The target is a glutaredoxin domain-containing protein from Ceratocystidaceae.

Target sequence: MTSATERVAELTKEPIVLFTKSWCPYCTDSKNVFKKLGYQFTVYDLDQMSDGNELQDALEQVTGQRTVPNNFIGGKSVGGNSDLQALYAKGKLAGLLEAAGAVKV

Starting nanobody, numbered sequentially along its chain: QVQLQESGGGLVQAGGSLRLSCKASGIIVSSLLMTWYRQAPGKERELVALIYGDFITSTVDSVKGRFTISRDNVQNTVYLEMNNLKPEDTAVYYCNAFTIRSGKDYWGQGTQVTVSS

Structure prediction before any mutation:
């Protein structure tokens, strides 16, 4: 059985991955950042996954953050919505996405 | 107290090489988004290269293949290795550390790089 930590690593192999809950407005704000920039991104709605609670526990273990959204770029967490918005506002997000091999739609 | 101290700038002939260093104290460079910026006279400050965690580095197109960013976690130092320098690379180069979770920038005082033709 693959550990939850190994599962987080597998799920975050894509350039942009968001762990979210379907009802979360801050999760929507994070999605809109990537939509506005025109990038492909992968979303995992923890509340709609059978192992969502285990995955959330693993995310806390790996990143120190239990809250959603948890935004991953290049396999590394860049934090929640406010953290992502700050990266964008400071002009640092584009370079991270390029380094991660992010794909435009 | 956080301090970033750039060094390694100077005057070099076109085609030459320089290695810039950014020694940090009060922060741990391996845990932060570290960036080199440059500002030429009369121009806005522009991002040159970045490194984050264990990520692969990114450089802007104008320096791609010529500049390399790297990090020494033991010395708590970030480097910018600049090869095949051109007069248009002339600028003050700044080291920046960004704390994603607190949203705070730290800047060095800059180091001058001058490339003569």

All structures and outcomes here are computed, with each effect inferred by comparing predicted interfaces rather than measured.

Round 1 makes the change D105Q in the binder's CDR3, where Asp105 forms salt bridges with the target's Lys90 and Lys92. After D105Q, the binder is predicted to hold the target more loosely than the starting design does. Gln105 still lies against Lys90, but a neutral amide cannot form a salt bridge, so the lost charge pairing is the likely cost.

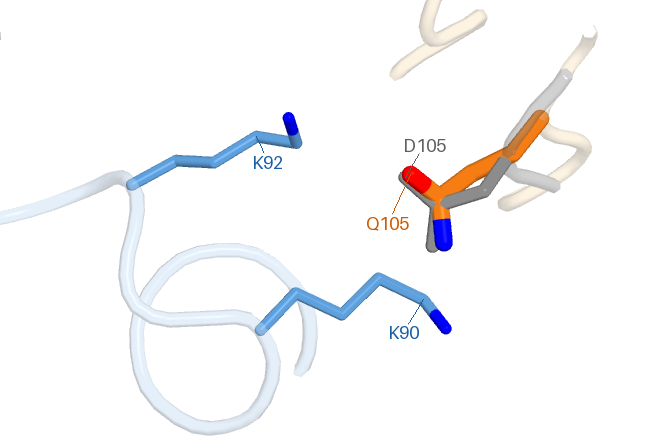
D105Q beside Lys90 and Lys92, with the old side chain gray, the new one orange and target residues blue. Only one of the repeated predictions is pictured each time, with dashes for its possible hydrogen bonds; the discussion ignores those that don't recur across predictions.

Round 2 tries I56L/R101K. Ile56 in CDR2 grazes the target's Ala99, and Arg101 in CDR3 only brushes its Thr63 and Asp83. Relative to the start, the pair makes a far better predicted binder, which becomes the working design. Leu56 packs against Ala99 and Ala100, while Lys101 hydrogen-bonds to Gln65 and forms a salt bridge with Asp83. The binder's Leu47, Leu50 and Ser58 also gain contacts. Both new side chains seem to fit better, though their contributions cannot be separated.

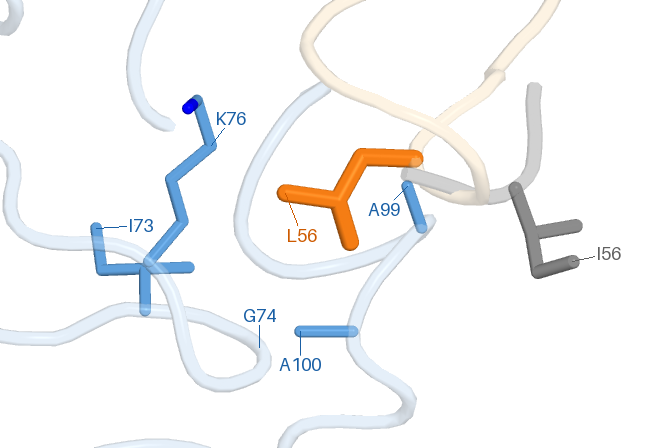
I56L with target residues Ile73, Gly74, Lys76, Ala99 and Ala100.

Round 3 tests L32N/Y52W. Leu32 in CDR1 has no steady target contact, while Tyr52 in CDR2 rests on the target's Lys76 and Leu96 and hydrogen-bonds to its Ser77 backbone. This variant's predicted binding is weaker than the working design's. Asn32 stays clear of the target. Trp52 adds Val78 to the packing and bonds to the Ile73 backbone instead, but the binder's Leu33, Thr35 and Leu47 each lose a contact. Either change could be responsible.

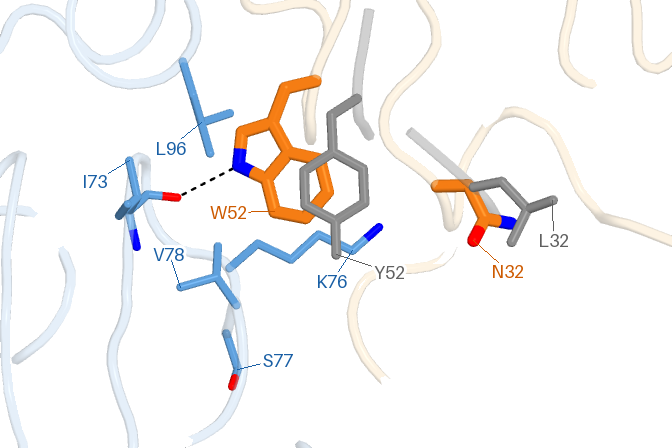
Y52W, from L32N/Y52W, with target residues Ile73, Lys76, Ser77, Val78 and Leu96.

Round 4 takes L32N alone, replacing a leucine that sits off the interface. Predicted binding worsens. Asn32 makes no steady contact either, so the contacts offer no explanation, although the leucine may help shape CDR1. This change could account for some or all of the previous round's loss.

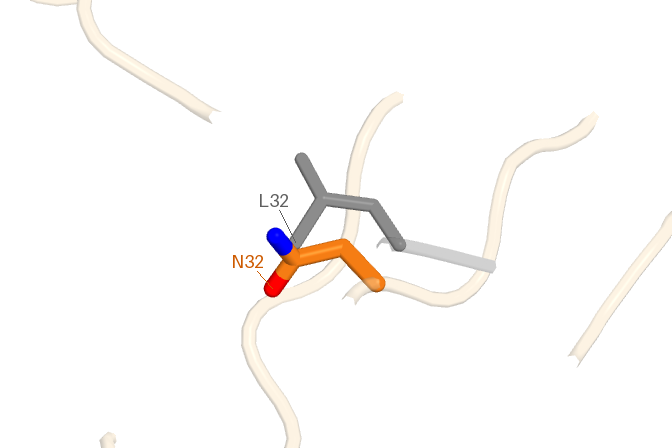
L32N, with no target residue close enough to draw.

Round 5 combines Y52W/G103A, altering the tyrosine on the target's Lys76 and Leu96 and a CDR3 glycine that skims its Lys90. The modelled binder holds on more loosely than the working design. Trp52 packs on Lys76, Val78 and Leu96 without a backbone hydrogen bond, and Ala103 only grazes Ala86 and Lys90. The binder's Thr35 and Leu47 lose the target's Lys92, though Asp105 regains a salt bridge to it. The cost cannot be assigned to one change.

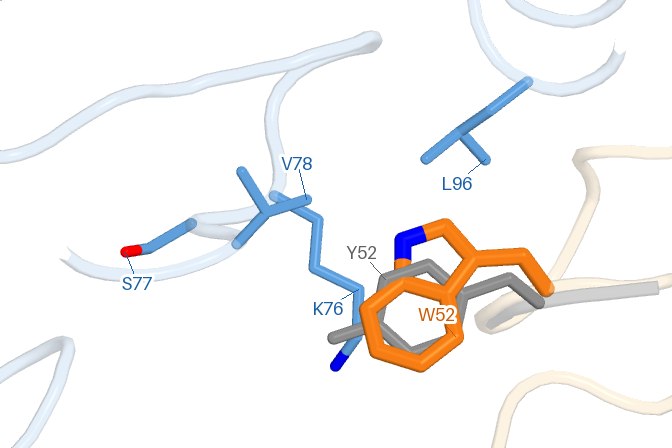
Y52W with target residues Lys76, Ser77, Val78 and Leu96.

Round 6 tries L56F, where the leucine lies against the target's helical Ala99 and Ala100. Relative to the working design, this makes a far poorer predicted binder. Phe56 keeps both alanines and reaches Gly74, yet the binder's Thr35 and Leu47 lose the target's Lys92, and Leu50 loses its Leu96. The ring may be too bulky here, shifting the binder's seating.

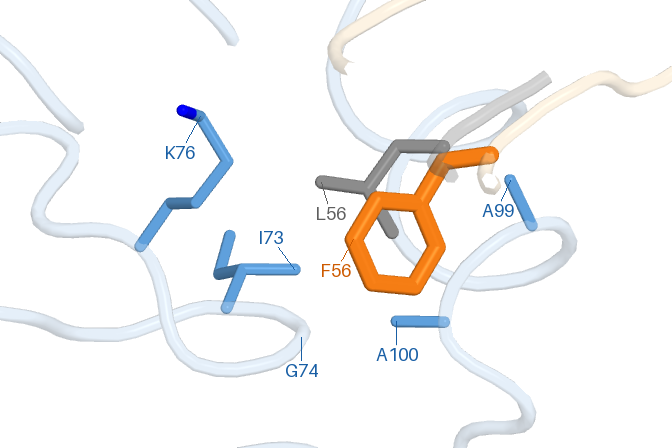
L56F with target residues Ile73, Gly74, Lys76, Ala99 and Ala100.

Round 7 tests L32A/Y52W, changing the noncontacting CDR1 leucine and the tyrosine on the target's Lys76 and Leu96. Computed binding is weaker than the working design's. Ala32 has no steady contact, and Trp52 sits as in round 3. The binder's Leu33 leaves the target's Leu96, while Thr35 and Tyr37 lose their bonds to its Lys92. Both replacements of Leu32 now accompany losses, although the tryptophan clouds this one.

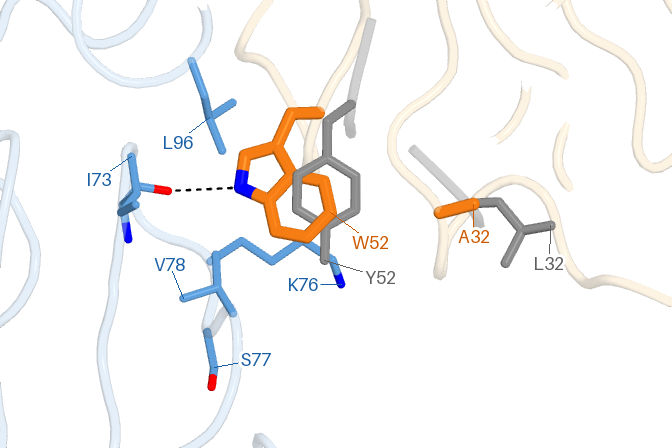
Y52W, from L32A/Y52W, with target residues Ile73, Lys76, Ser77, Val78 and Leu96.

Round 8 makes I100Y in CDR3, where the isoleucine packs against the target's Val78, Asp83 and Leu87. Predicted binding worsens sharply. Tyr100 keeps Val78 and Asp83 but trades Leu87 for Gly79, and the binder's Lys101 loses its bond to the target's Gln65. A compact, branched side chain probably fits between this strand and helix better than a long ring.

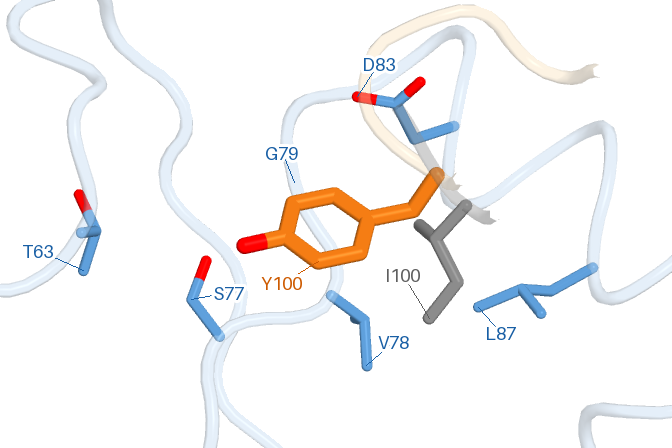
I100Y with target residues Thr63, Ser77, Val78, Gly79, Asp83 and Leu87.

Round 9 tries L33P in CDR1, replacing a leucine that rests on the target's Lys92 and Leu96. Afterward, the binder is expected to hold on far more loosely than the working design. Pro33 loses both partners and only brushes Leu87. Proline likely lacks the reach to cover this patch and may also distort the backbone.

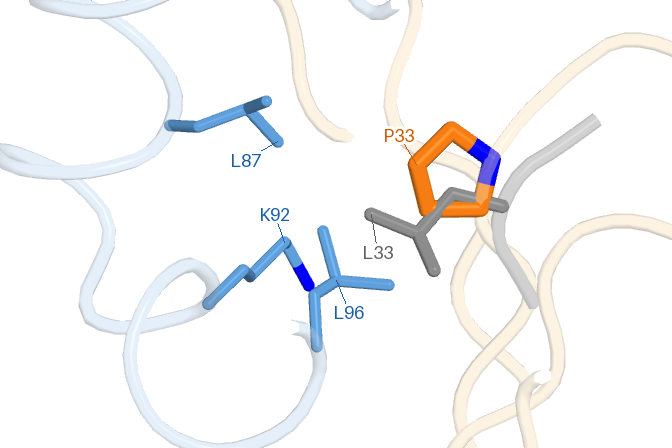
L33P with target residues Leu87, Lys92 and Leu96.

Round 10 tests Y52R, replacing the ring that lies on the target's Lys76 and Leu96. The result is a far poorer predicted binder than the working design. Arg52 keeps both contacts and bonds to the backbone of Ile73 and Gly74, while the binder's Leu47 and Ile100 each lose a contact. Placing a positive charge beside Lys76 and a hydrophobic leucine plausibly costs more than the new bonds return.

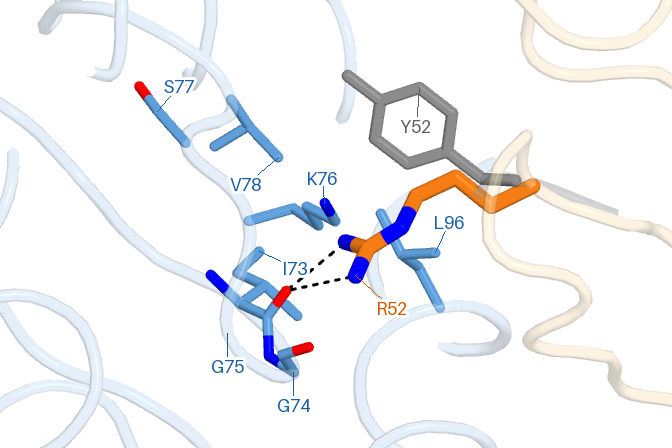
Y52R with target residues Ile73 through Val78, and Leu96.

Round 11 makes T99R at a CDR3 position with no steady target contact. Predicted binding is stronger than the working design's, and this variant takes its place, carrying I56L/R101K/T99R. Arg99 has no steady partner either, and the binder's Ser58 loses a hydrogen bond to the target's Glu98. The contacts do not explain the gain.

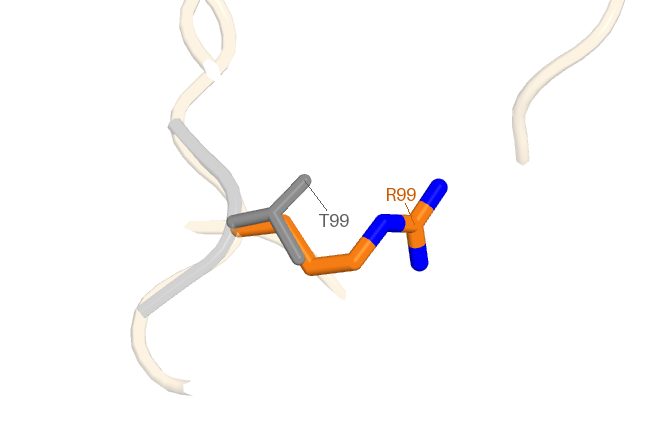
T99R, with no target residue close enough to draw.

Round 12 tries Y52W/S102G. In the current working design, Tyr52 packs on the target's Lys76 and Leu96 without the Ser77 bond, and Ser102 in CDR3 has no steady contact. Predicted binding holds, and neither change is kept. Trp52 covers the same residues, and the Gly102 backbone bonds to the target's Asp83. Tryptophan may be tolerable here, or the glycine may offset its cost.

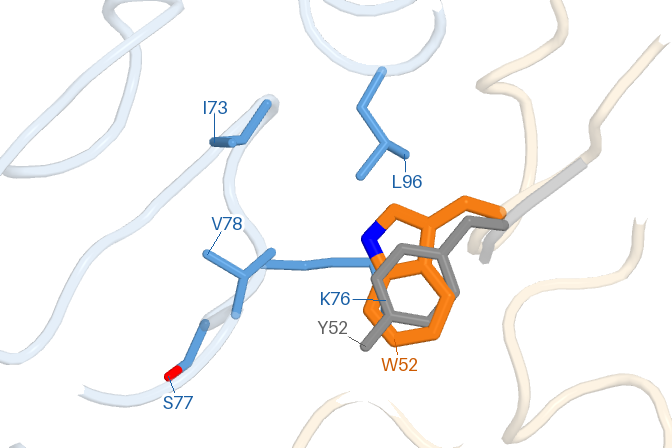
Y52W with target residues Ile73, Lys76, Ser77, Val78 and Leu96.

Round 13 tests T35D/L50T. Thr35 in CDR1 hydrogen-bonds to the target's Lys92, and Leu50 in CDR2 packs on its Gly95 and Leu96. With both changes, the modelled binder holds on more loosely than the working design. Asp35 forms a salt bridge with Lys92, but the shorter Thr50 hardly reaches its two partners. Lost hydrophobic packing or a partly buried carboxylate could each explain the drop.

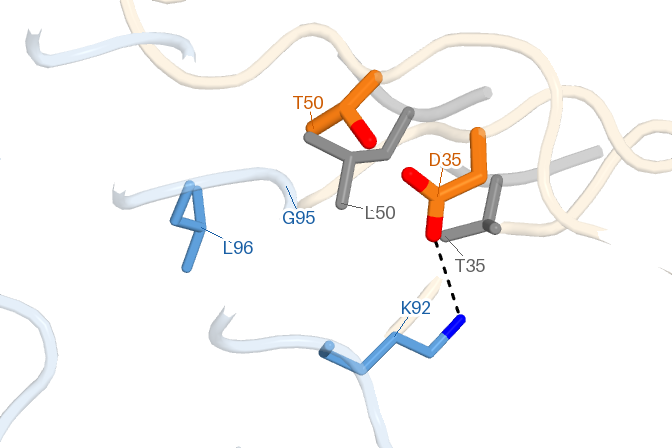
T35D/L50T with target residues Lys92, Gly95 and Leu96.

Round 14 makes F98Q in CDR3, where the ring lies against the target's Leu87, Lys90 and Lys92. This gives a predicted binder equivalent to the working design, and the change is not kept. Gln98 gives up that packing and hydrogen-bonds to Lys92. The binder's Thr35 and Tyr37 lose their bonds to the lysine, while Tyr37 and Leu50 now pack against it. The rearrangement appears to compensate for the missing ring.

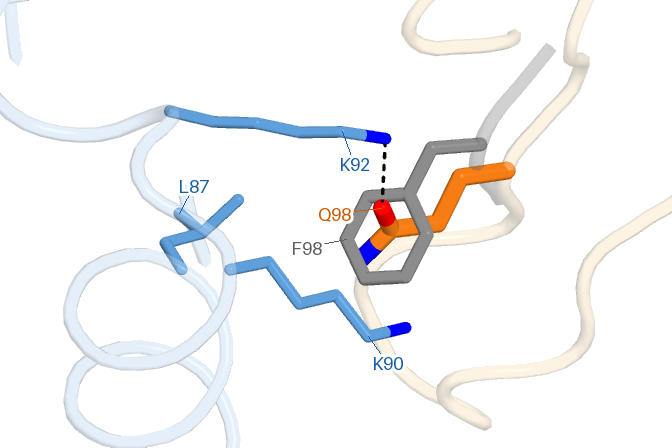
F98Q with target residues Leu87, Lys90 and Lys92.

Round 15 tries I100G, removing the side chain that meets the target's Val78, Asp83 and Leu87. Computed binding is far weaker than the working design's. Gly100 only grazes Asp83, likely leaving the hydrophobic surface uncovered and the loop more flexible. Together with round 8, this suggests a site sensitive to both too little and too much bulk.

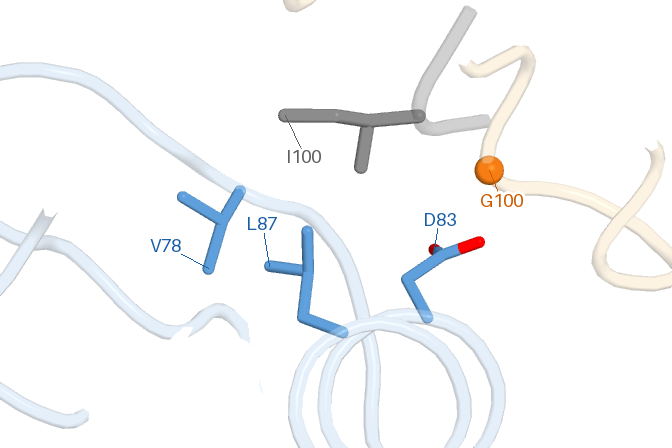
I100G with target residues Val78, Asp83 and Leu87.

Round 16 tests Y52F, taking the hydroxyl off the ring that contacts the target's Lys76 and Leu96. Predicted binding holds, and the working design stays as it is. Phe52 keeps both contacts, suggesting that the ring does the work and the hydroxyl is dispensable in this background.

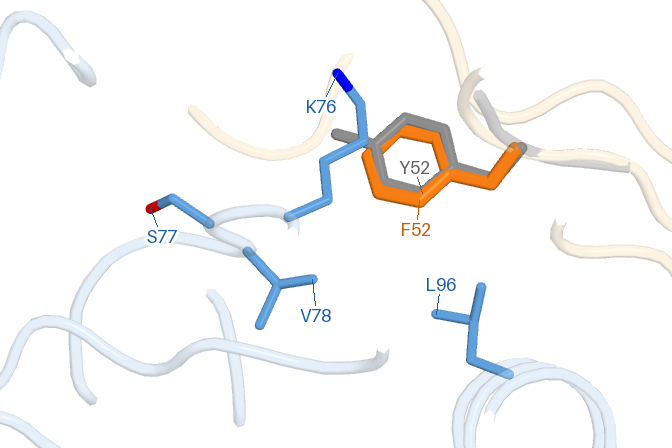
Y52F with target residues Lys76, Ser77, Val78 and Leu96.

Round 17 makes S31I in CDR1, where the serine has no steady target contact. The binder is predicted to hold on about as tightly as the working design, which keeps its serine. Ile31 finds no partner either, so its added hydrophobic surface probably goes unused.

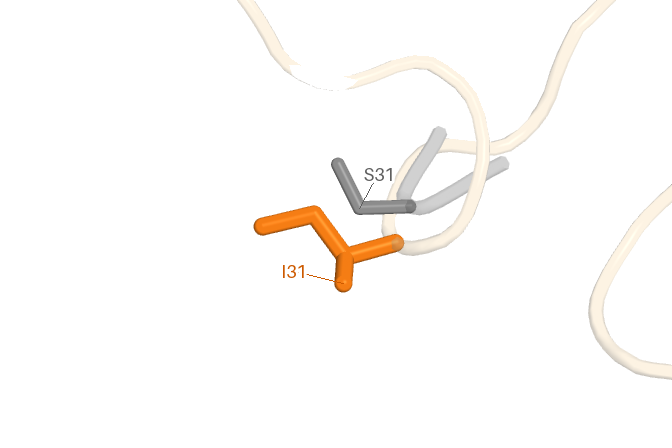
S31I, with no target residue close enough to draw.

Round 18 tries N96Y in CDR3, where the asparagine hydrogen-bonds to the target's Lys92. Relative to the working design, this makes a far poorer predicted binder. Tyr96 both bonds to and packs on Lys92, but the binder's Thr35 loses its bond to that lysine and Ser58 comes away from the target's Gly95. The ring likely crowds a site suited to a small polar group.

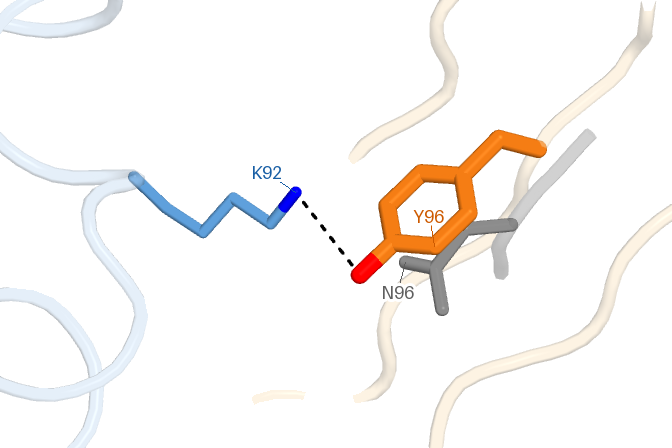
N96Y with the target's Lys92.

Round 19 tests Y52V/S58K in CDR2. Tyr52 rests on the target's Lys76 and Leu96, and Ser58 sits against its Gly95, bonding to the backbone. Predicted binding is far weaker than the working design's. The variant has no reliably modelled position on the target, so no new contacts can be read. Losing the ring or forcing a long lysine into a close fit could each be the cause.

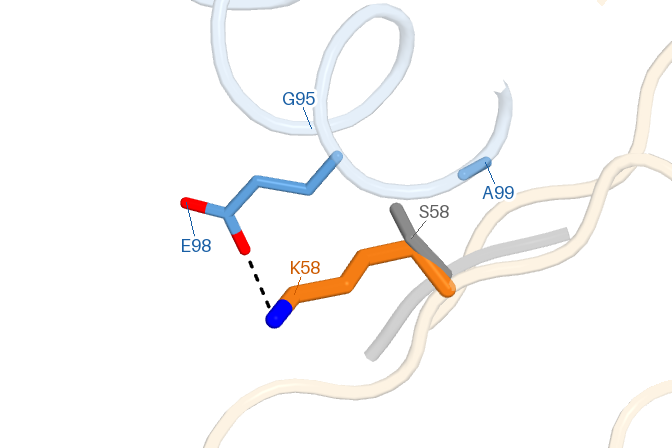
S58K with target residues Gly95, Glu98 and Ala99.

The best design overall is that of round 11, carrying I56L/T99R/R101K. Its interface is modelled with confidence, and it is predicted to bind far better than the start.

Final sequence: QVQLQESGGGLVQAGGSLRLSCKASGIIVSSLLMTWYRQAPGKERELVALIYGDFLTSTVDSVKGRFTISRDNVQNTVYLEMNNLKPEDTAVYYCNAFRIKSGKDYWGQGTQVTVSS

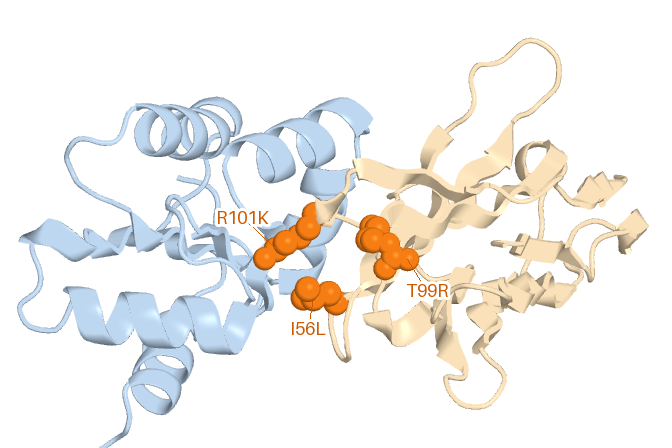
The whole final complex, with the target pale blue, the binder pale orange and side chains that differ from the start as orange spheres.

For this target, the predictions favor a binder that surrounds Lys92 with polar partners and covers the neighboring hydrophobic surface with closely fitted side chains. The binder's Thr35, Tyr37 and Asn96 hydrogen-bond to that lysine, while Leu33, Leu47 and Phe98 pack against it, with glutamine an acceptable substitute at 98. Leu33 and Leu50 cover the target's Leu96, and binder position 52 suits tyrosine or phenylalanine against Lys76 and Leu96.

Elsewhere, the predictions favor leucine at binder position 56 against the target's Ala99 and Ala100, isoleucine at 100 against Val78 and Leu87, and an acid at 105 facing Lys90. The binder's small Ser58 fits against the target's Gly95. Lys101, which arrives together with Leu56, ends up bonding to the target's Gln65 and Thr63 backbone. Leu32 and Arg99 in the binder are also favored, for reasons the contacts do not show.

The changes to avoid, by these predictions, are large rings at binder positions 56, 96 and 100, glycine at 100, proline at 33 and arginine at 52. An added contact often comes with weaker predicted binding when the binder's other contacts are disturbed.